A binder for this site must cover exposed hydrocarbon and aromatic groups while accommodating the charged side chains around them. The target, a Mor transcription activator family protein from Bilophila wadsworthia, presents a mostly helical surface where phenylalanines, leucine and proline lie among arginines and glutamates. Every structure and outcome here is computed, and none is measured.

The target sequence, possibly one domain of the protein, is MSTYREESLPETLQDMSDRFGKPFVRHMIERFGGITLIIPAKSRKTRLARELCAFLGQDALSDFLHTYGGTRIYIPTLRRAKIRARDMNINAERDELARKGLSERALVARLATLHGLSERQVWRILKQPRTSDNREAAS

The starting design, a 64-residue minibinder, is MSFSSHTKKDLKAFEEYLEEIKDDKEELRFFISFLESLLKEEEDPENIKKIKKRLKLAKEALSQ

Predicted starting complex, target first:
Amino acid sequence: MSTYREESLPETLQDMSDRFGKPFVRHMIERFGGITLIIPAKSRKTRLARELCAFLGQDALSDFLHTYGGTRIYIPTLRRAKIRARDMNINAERDELARKGLSERALVARLATLHGLSERQVWRILKQPRTSDNREAAS
Amino acid sequence: MSFSSHTKKDLKAFEEYLEEIKDDKEELRFFISFLESLLKEEEDPENIKKIKKRLKLAKEALSQ
Repeated sequence: MSTYREESLPETLQDMSDRFGKPFVRHMIERFGGITLIIPAKSRKTRLARELCAFLGQDALSDFLHTYGGTRIYIPTLRRAKIRARDMNINAERDELARKGLSERALVARLATLHGLSERQVWRILKQPRTSDNREAAS
Repeated sequence: MSFSSHTKKDLKAFEEYLEEIKDDKEELRFFISFLESLLKEEEDPENIKKIKKRLKLAKEALSQ
């Protein structure tokens, strides 16, 4: 038994990768992850079309609009999956550092440096509900 | 995505796009960061030249 999300890109994004290359799809995921894009049916002066032209050039944009124009394309949030994995690692690392005797202030500062985040972001991540935090969950 | 297909006409379109987004500093920073990551991996001198030109323009737009 397999899941589509764990083994491959969604079919539309795999097609996009085959036609326009993996760097382009990486751009789309990083720029638009979690958003459903409305693709204009023709070459138009929309913000999306101009942004895509900036990255693809005019000839490749024409091909893109020919292939996907008039459709709605959901761009998956691999960024959200990466963020969730990062946050889980931060919580596990926090528990490890606390067992070693670091104060909360010291471990937050170290985690921020290690993960390239602000201390405010680290505090926000550590305050989010986990499976053991019953205050946020209705059970 | 290959910068070898980008022509001088595409540079003009890129300049027009920068003018459109010049007041959106977060979008400008995103484009700059992405172009810098592409530059790190690019080995073709002509593509490097094209990326560096676009980086210069985007950084000038950010400083305004």

The binder meets the target through an N-terminal loop and two helices. All edits are to the binder, and each trial is compared with the running best, initially the starting design.

Trial 1, F31N, replaces a helix 2 phenylalanine that rests against target F55. The edit is expected to hurt, and the starting design stays. The variant cannot be placed reliably on the target, perhaps because a small polar amide is a poor partner for an aromatic ring.

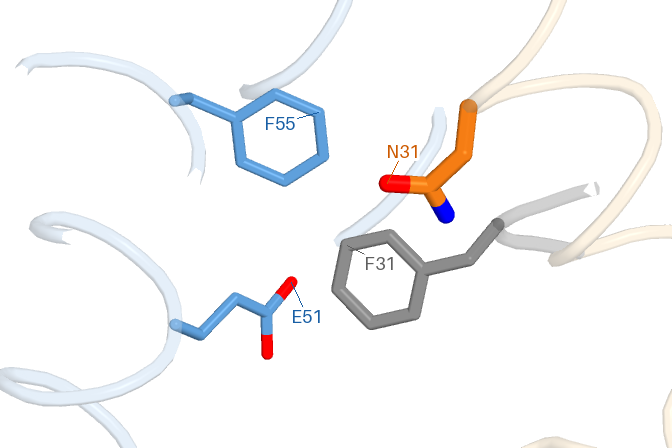
F31N near target E51 and F55, with the old side chain gray, the new one orange and target residues blue. In every panel, a dashed line is a polar contact in that particular model; the text goes by what most predictions agree on, which may be fewer bonds.

Trial 2 combines M1P+H6S+F30L. In the loop, M1 hydrogen-bonds backbone to backbone with target F20 and touches F24 and F55, while H6 bonds to the target's F55 backbone and touches L56. F30, in helix 2, meets target E30 and R31. No appreciable change is expected, and the set is dropped. Its position on the target is uncertain, and opposing effects could be cancelling.

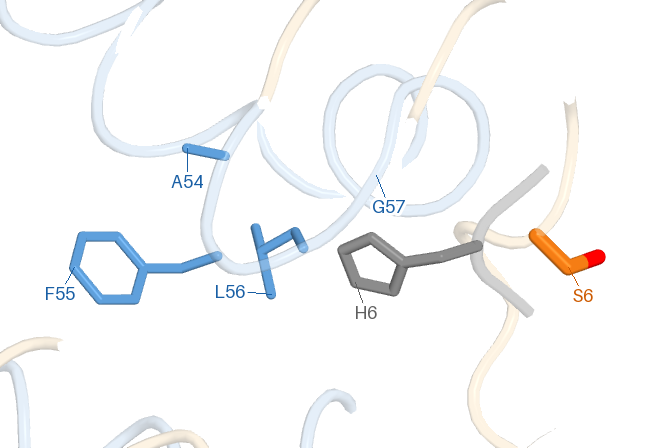
H6S with target A54, F55, L56 and G57.

Trial 3 takes F30L alone, replacing the ring beside target E30 and R31. This is expected to help greatly and becomes the running best. Leucine keeps the same partners, so the smaller side chain may let the helix settle better. Binder M1 now reaches target L56, F34 reaches F24 and E41 reaches P23, although binder F14 draws away from target A54.

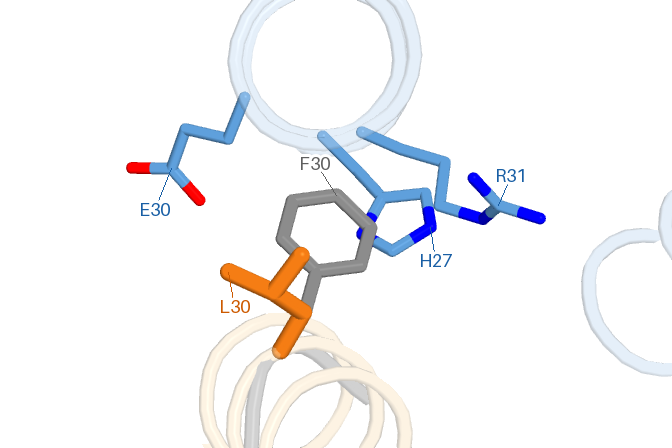
F30L with target H27, E30 and R31, the old binder laid onto the new pose.

Trial 4, M1P, changes the terminal residue lying against target F20 and L56. The predicted effect is neutral, and the edit is not kept. Proline holds only F20, which suggests that methionine's reach to L56 is dispensable.

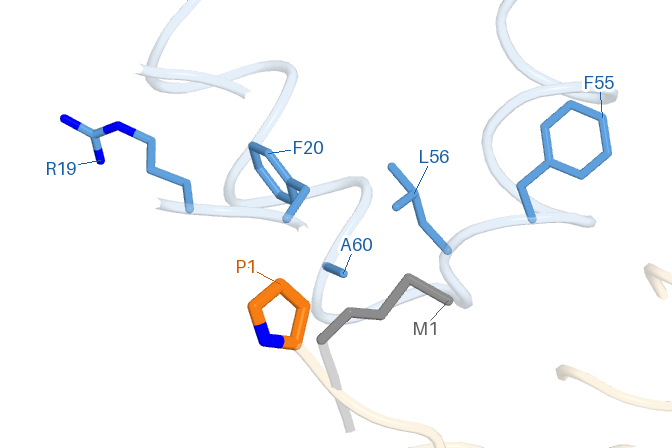
M1P with target R19, F20, F55, L56 and A60.

Trial 5 is M1A+E20D+E41R. M1 touches target F20 and L56, E20 in helix 1 forms a salt bridge with target R50, and E41 in helix 2 lies on target P23. Together the edits are expected to hurt badly. A1 has no stable contact, whereas D20 keeps the bridge and adds target R47, and R41 stays on P23. Binder H6 loses its hydrogen bond to the target's L56 backbone, and binder L30 leaves target R31. These losses may outweigh new contacts with target C53 and F55, but no single edit can be blamed.

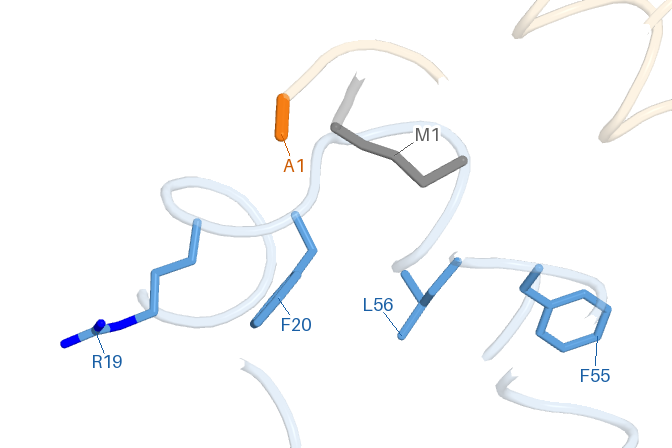
M1A with target R19, F20, F55 and L56.

Trial 6 isolates H6S, removing the histidine that bonds to the backbone of target L56. It is expected to hurt substantially. Serine makes no lasting contact and is probably too short to anchor the loop. This penalty may have masked the benefit of F30L in trial 2.

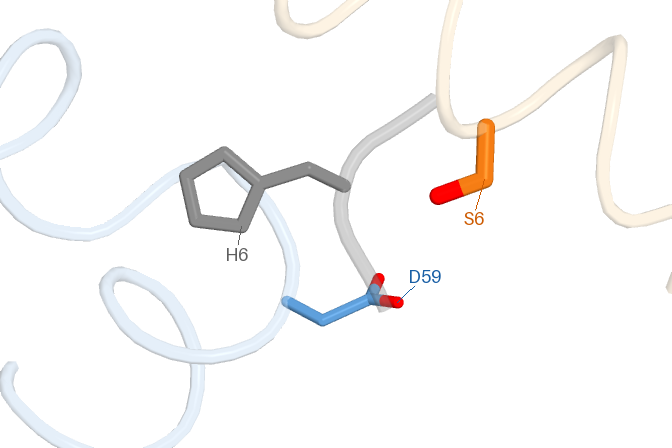
H6S with target D59, the old binder laid onto the new pose.

In trial 7, E41R alone replaces the glutamate against target P23. The reversal of charge is expected to hurt severely, and no dependable arrangement of the complex emerges. Arginine's length or charge may be unsuitable here, and it could account for much of the loss in trial 5.

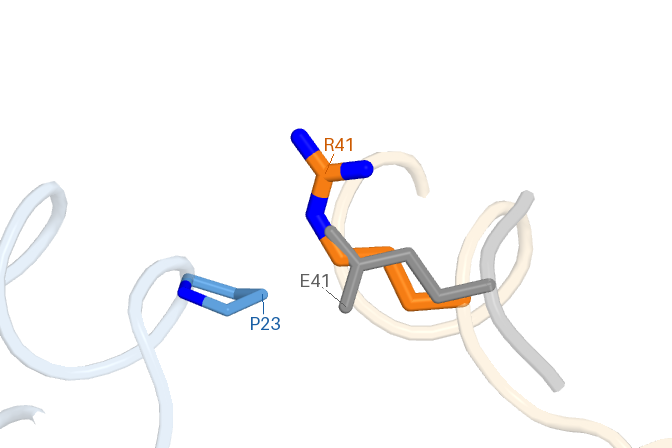
E41R with target P23.

Trial 8 is D10N+E27M+S37Y. D10, in helix 1, touches target G57 and hydrogen-bonds to the Q58 backbone. In helix 2, E27 forms salt bridges with target R31 and R47 while close to the like-charged E51, and S37 touches target P23. The combination is expected to hurt a great deal. With the binder's placement unresolved, lost negative charge and crowding at P23 are both plausible causes.

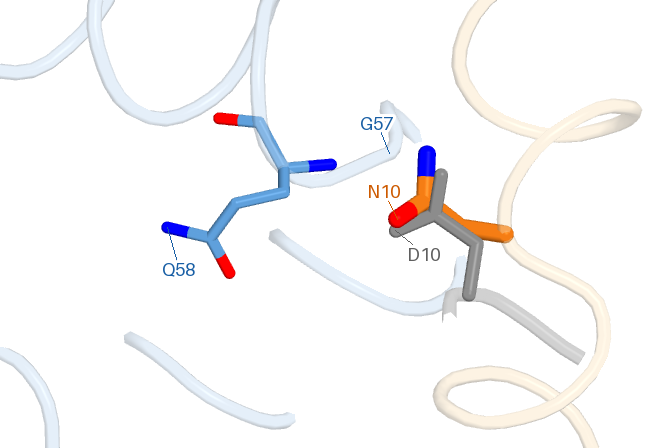
D10N with target G57 and Q58.

Trial 9 applies M1A+A13L+E41Y. M1 contacts target F20 and L56, A13 in helix 1 grazes target C53, and E41 contacts target P23. These edits are expected to hurt markedly. The binder shifts, leaving A1 on target F20, L13 on Q58 and Y41 on P23. Either enlarged side chain might be displacing it, although the effects cannot be separated.

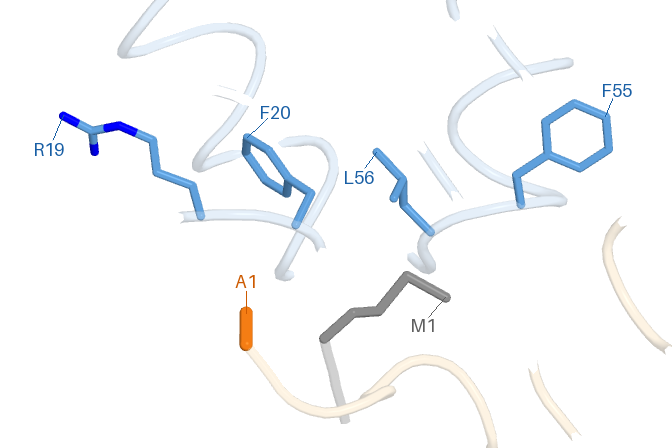
M1A alongside target R19, F20, F55 and L56.

Trial 10, Y17W, replaces the helix 1 tyrosine lying across target R50, E51 and A54. Tryptophan is expected to hurt heavily, and the binder's position becomes uncertain. The larger ring may not fit, and it lacks tyrosine's hydroxyl for this polar setting.

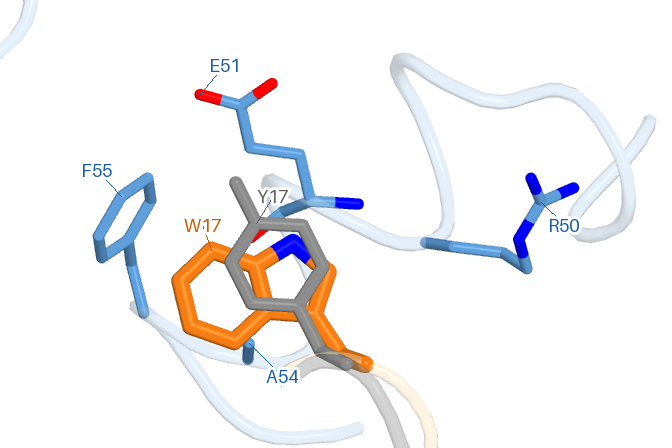
Y17W with target R50, E51, A54 and F55, the variant laid onto the earlier design's pose.

Trial 11 is F14Q+E27K+S33N. F14 in helix 1 brushes target A54, E27 bridges target R31 and R47 near E51, and S33 in helix 2 just reaches target E30. Little change is expected, so the F30L design remains the running best. Q14 touches A54 and bonds to its backbone, K27 trades the bridges for a like charge near R31, and N33 stays marginal. Binder F3 gains target F20 and L56, and Y17 gains F55, while binder M1, F31 and F34 lose L56, A54 and H27, respectively. Gains may be offsetting losses.

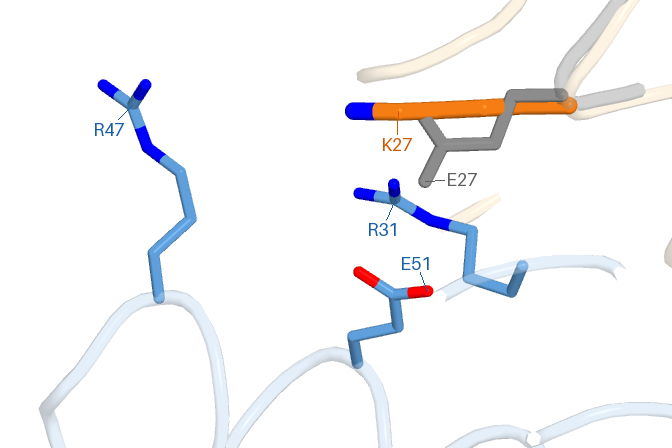
E27K with target R31, R47 and E51.

Trial 12, E41F, substitutes an aromatic ring for the glutamate on target P23. It is expected to hurt considerably and yields no trustworthy model of the complex. Although rings often stack well on proline, this position appears to tolerate bulk poorly, as with arginine.

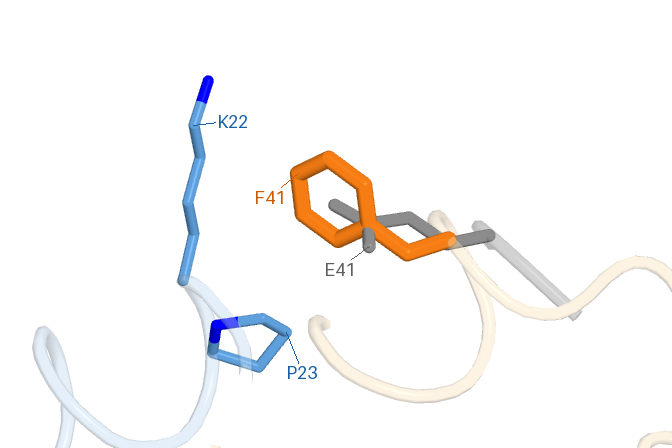
E41F with target K22 and P23.

Trial 13, F31M, changes the ring touching target A54 and F55. Methionine is expected to help and joins F30L in the running best. It keeps F55 and gives up A54, which binder F14 now contacts. Given the result with asparagine, the position seems to need a nonpolar side chain, with a flexible one fitting better than a ring.

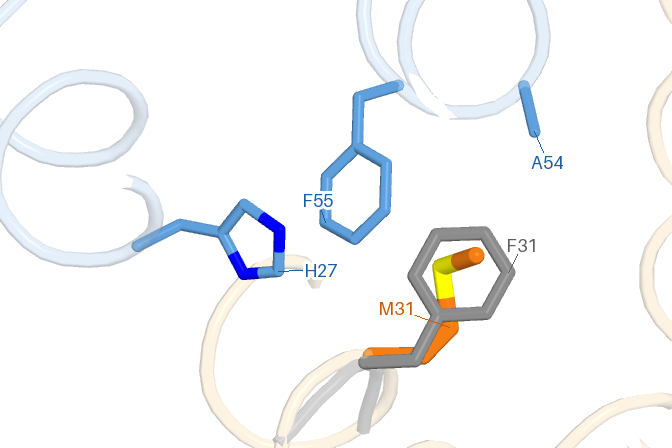
F31M with target H27, A54 and F55.

Trial 14, S4G, alters a loop serine with no persistent target contact. It is expected to make no real difference and is set aside. Glycine is also out of contact, which probably explains the result, although binder H6 adds a contact with target L56.

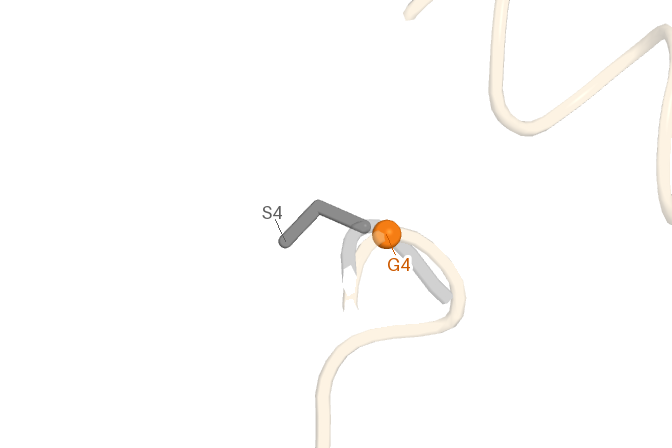
S4G, with no target residue close enough to be drawn.

Trial 15 is M1P+S33K+E41Q. M1 lies on target F20 and L56, S33 skims target E30, and E41 meets target P23. The set is expected to help, and all three edits enter the running best. P1 contacts target R19, F20 and A60, and Q41 stays on P23. K33 lies against target E30 and forms a salt bridge with it, despite the nearby positive charge of target R26. That bridge is a plausible contributor, but neither S33K nor E41Q is tested alone, and M1P was neutral on an earlier design.

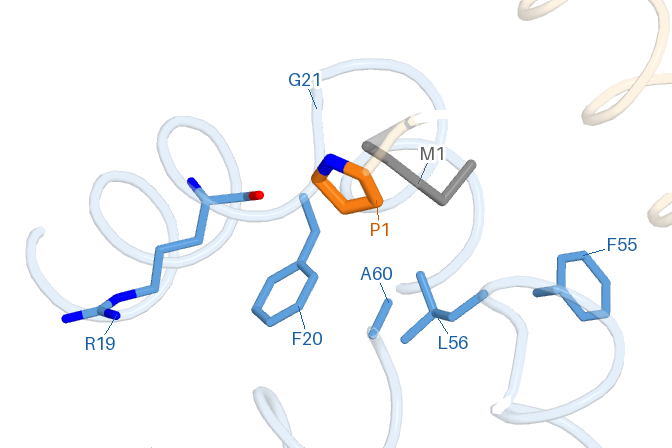
M1P with target R19, F20, G21, F55, L56 and A60.

Trial 16, F34L, replaces the helix 2 ring nestled among target P23, F24, H27 and F55. Leucine is expected to hurt sharply, and the variant finds no well-defined position. It probably cannot fill this largely aromatic pocket, so the substitution favored at binder position 30 does not transfer.

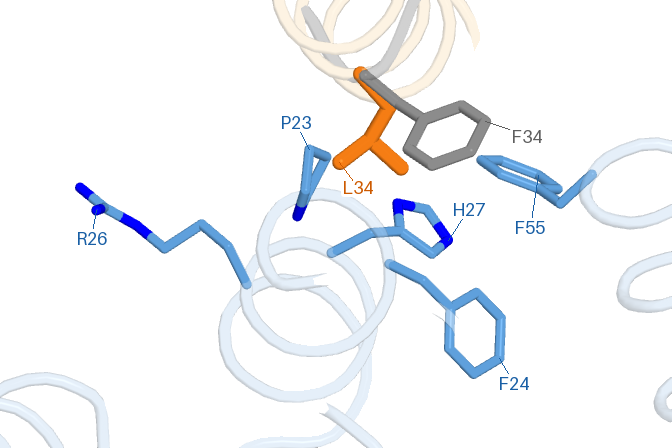
F34L with target P23, F24, R26, H27 and F55, the variant laid onto the earlier design's pose.

Trial 17, S2N, changes a loop serine that does not consistently reach the target. The expected effect is negligible, and the edit is not retained. Asparagine likewise stays free. Binder P1 exchanges target R19 and A60 for L56, and binder H6 gains target G57, suggesting that the loop has comparable alternative arrangements.

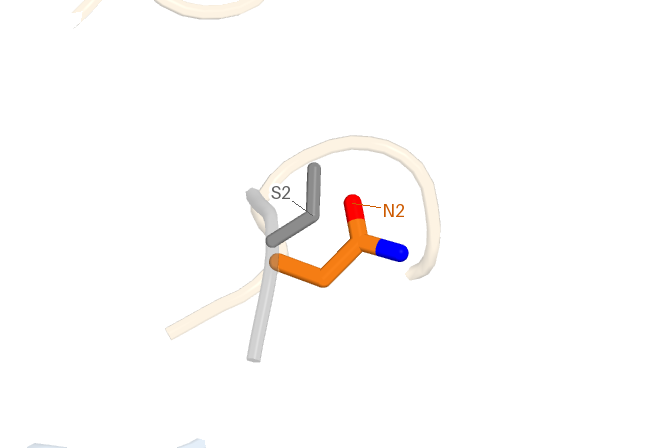
S2N, with no target residue near enough to be drawn.

The overall best is the design from trial 15, carrying M1P+F30L+F31M+S33K+E41Q. It is predicted to be far better than the start, and its interface is modelled with confidence.

Its sequence is PSFSSHTKKDLKAFEEYLEEIKDDKEELRLMIKFLESLLKQEEDPENIKKIKKRLKLAKEALSQ

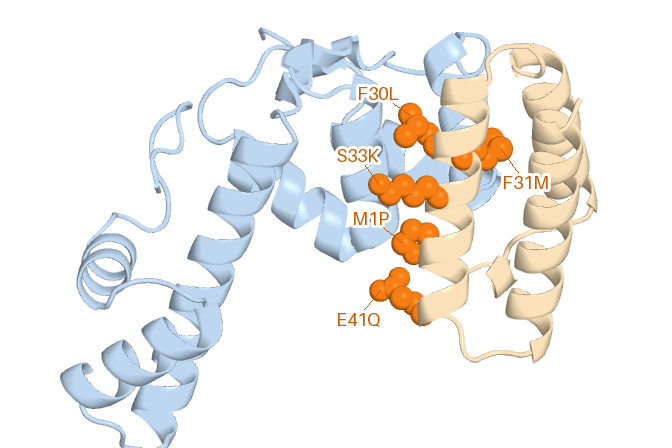
The final complex, with the target pale blue, the binder pale orange and side chains that differ from the start as orange spheres.

The predictions favor a nonpolar core on helix 2, sized position by position: phenylalanine at 34 among target P23, F24, H27 and F55, methionine at 31 against target F55, and leucine at 30 beside target E30 and R31. They also favor binder H6 for its hydrogen bond to the target's L56 backbone, and binder Y17 across target R47, R50, E51 and A54, with a hydrogen bond to E51.

Around this core, the favored design pairs binder E20 with target R47 and R50, binder E27 with target R31, and binder K33 with target E30, while binder D10 bonds to the target's Q58 backbone. None of these is tested alone, and E27 can be replaced without net loss in one combination. Beside target P23, binder position 41 appears to suit glutamate or glutamine. Binder position 1 accepts methionine or proline, and positions 2 and 4 tolerate the small changes tried. The predictions argue against arginine or an aromatic ring at binder position 41, tryptophan at 17, serine at 6, asparagine at 31 and leucine at 34.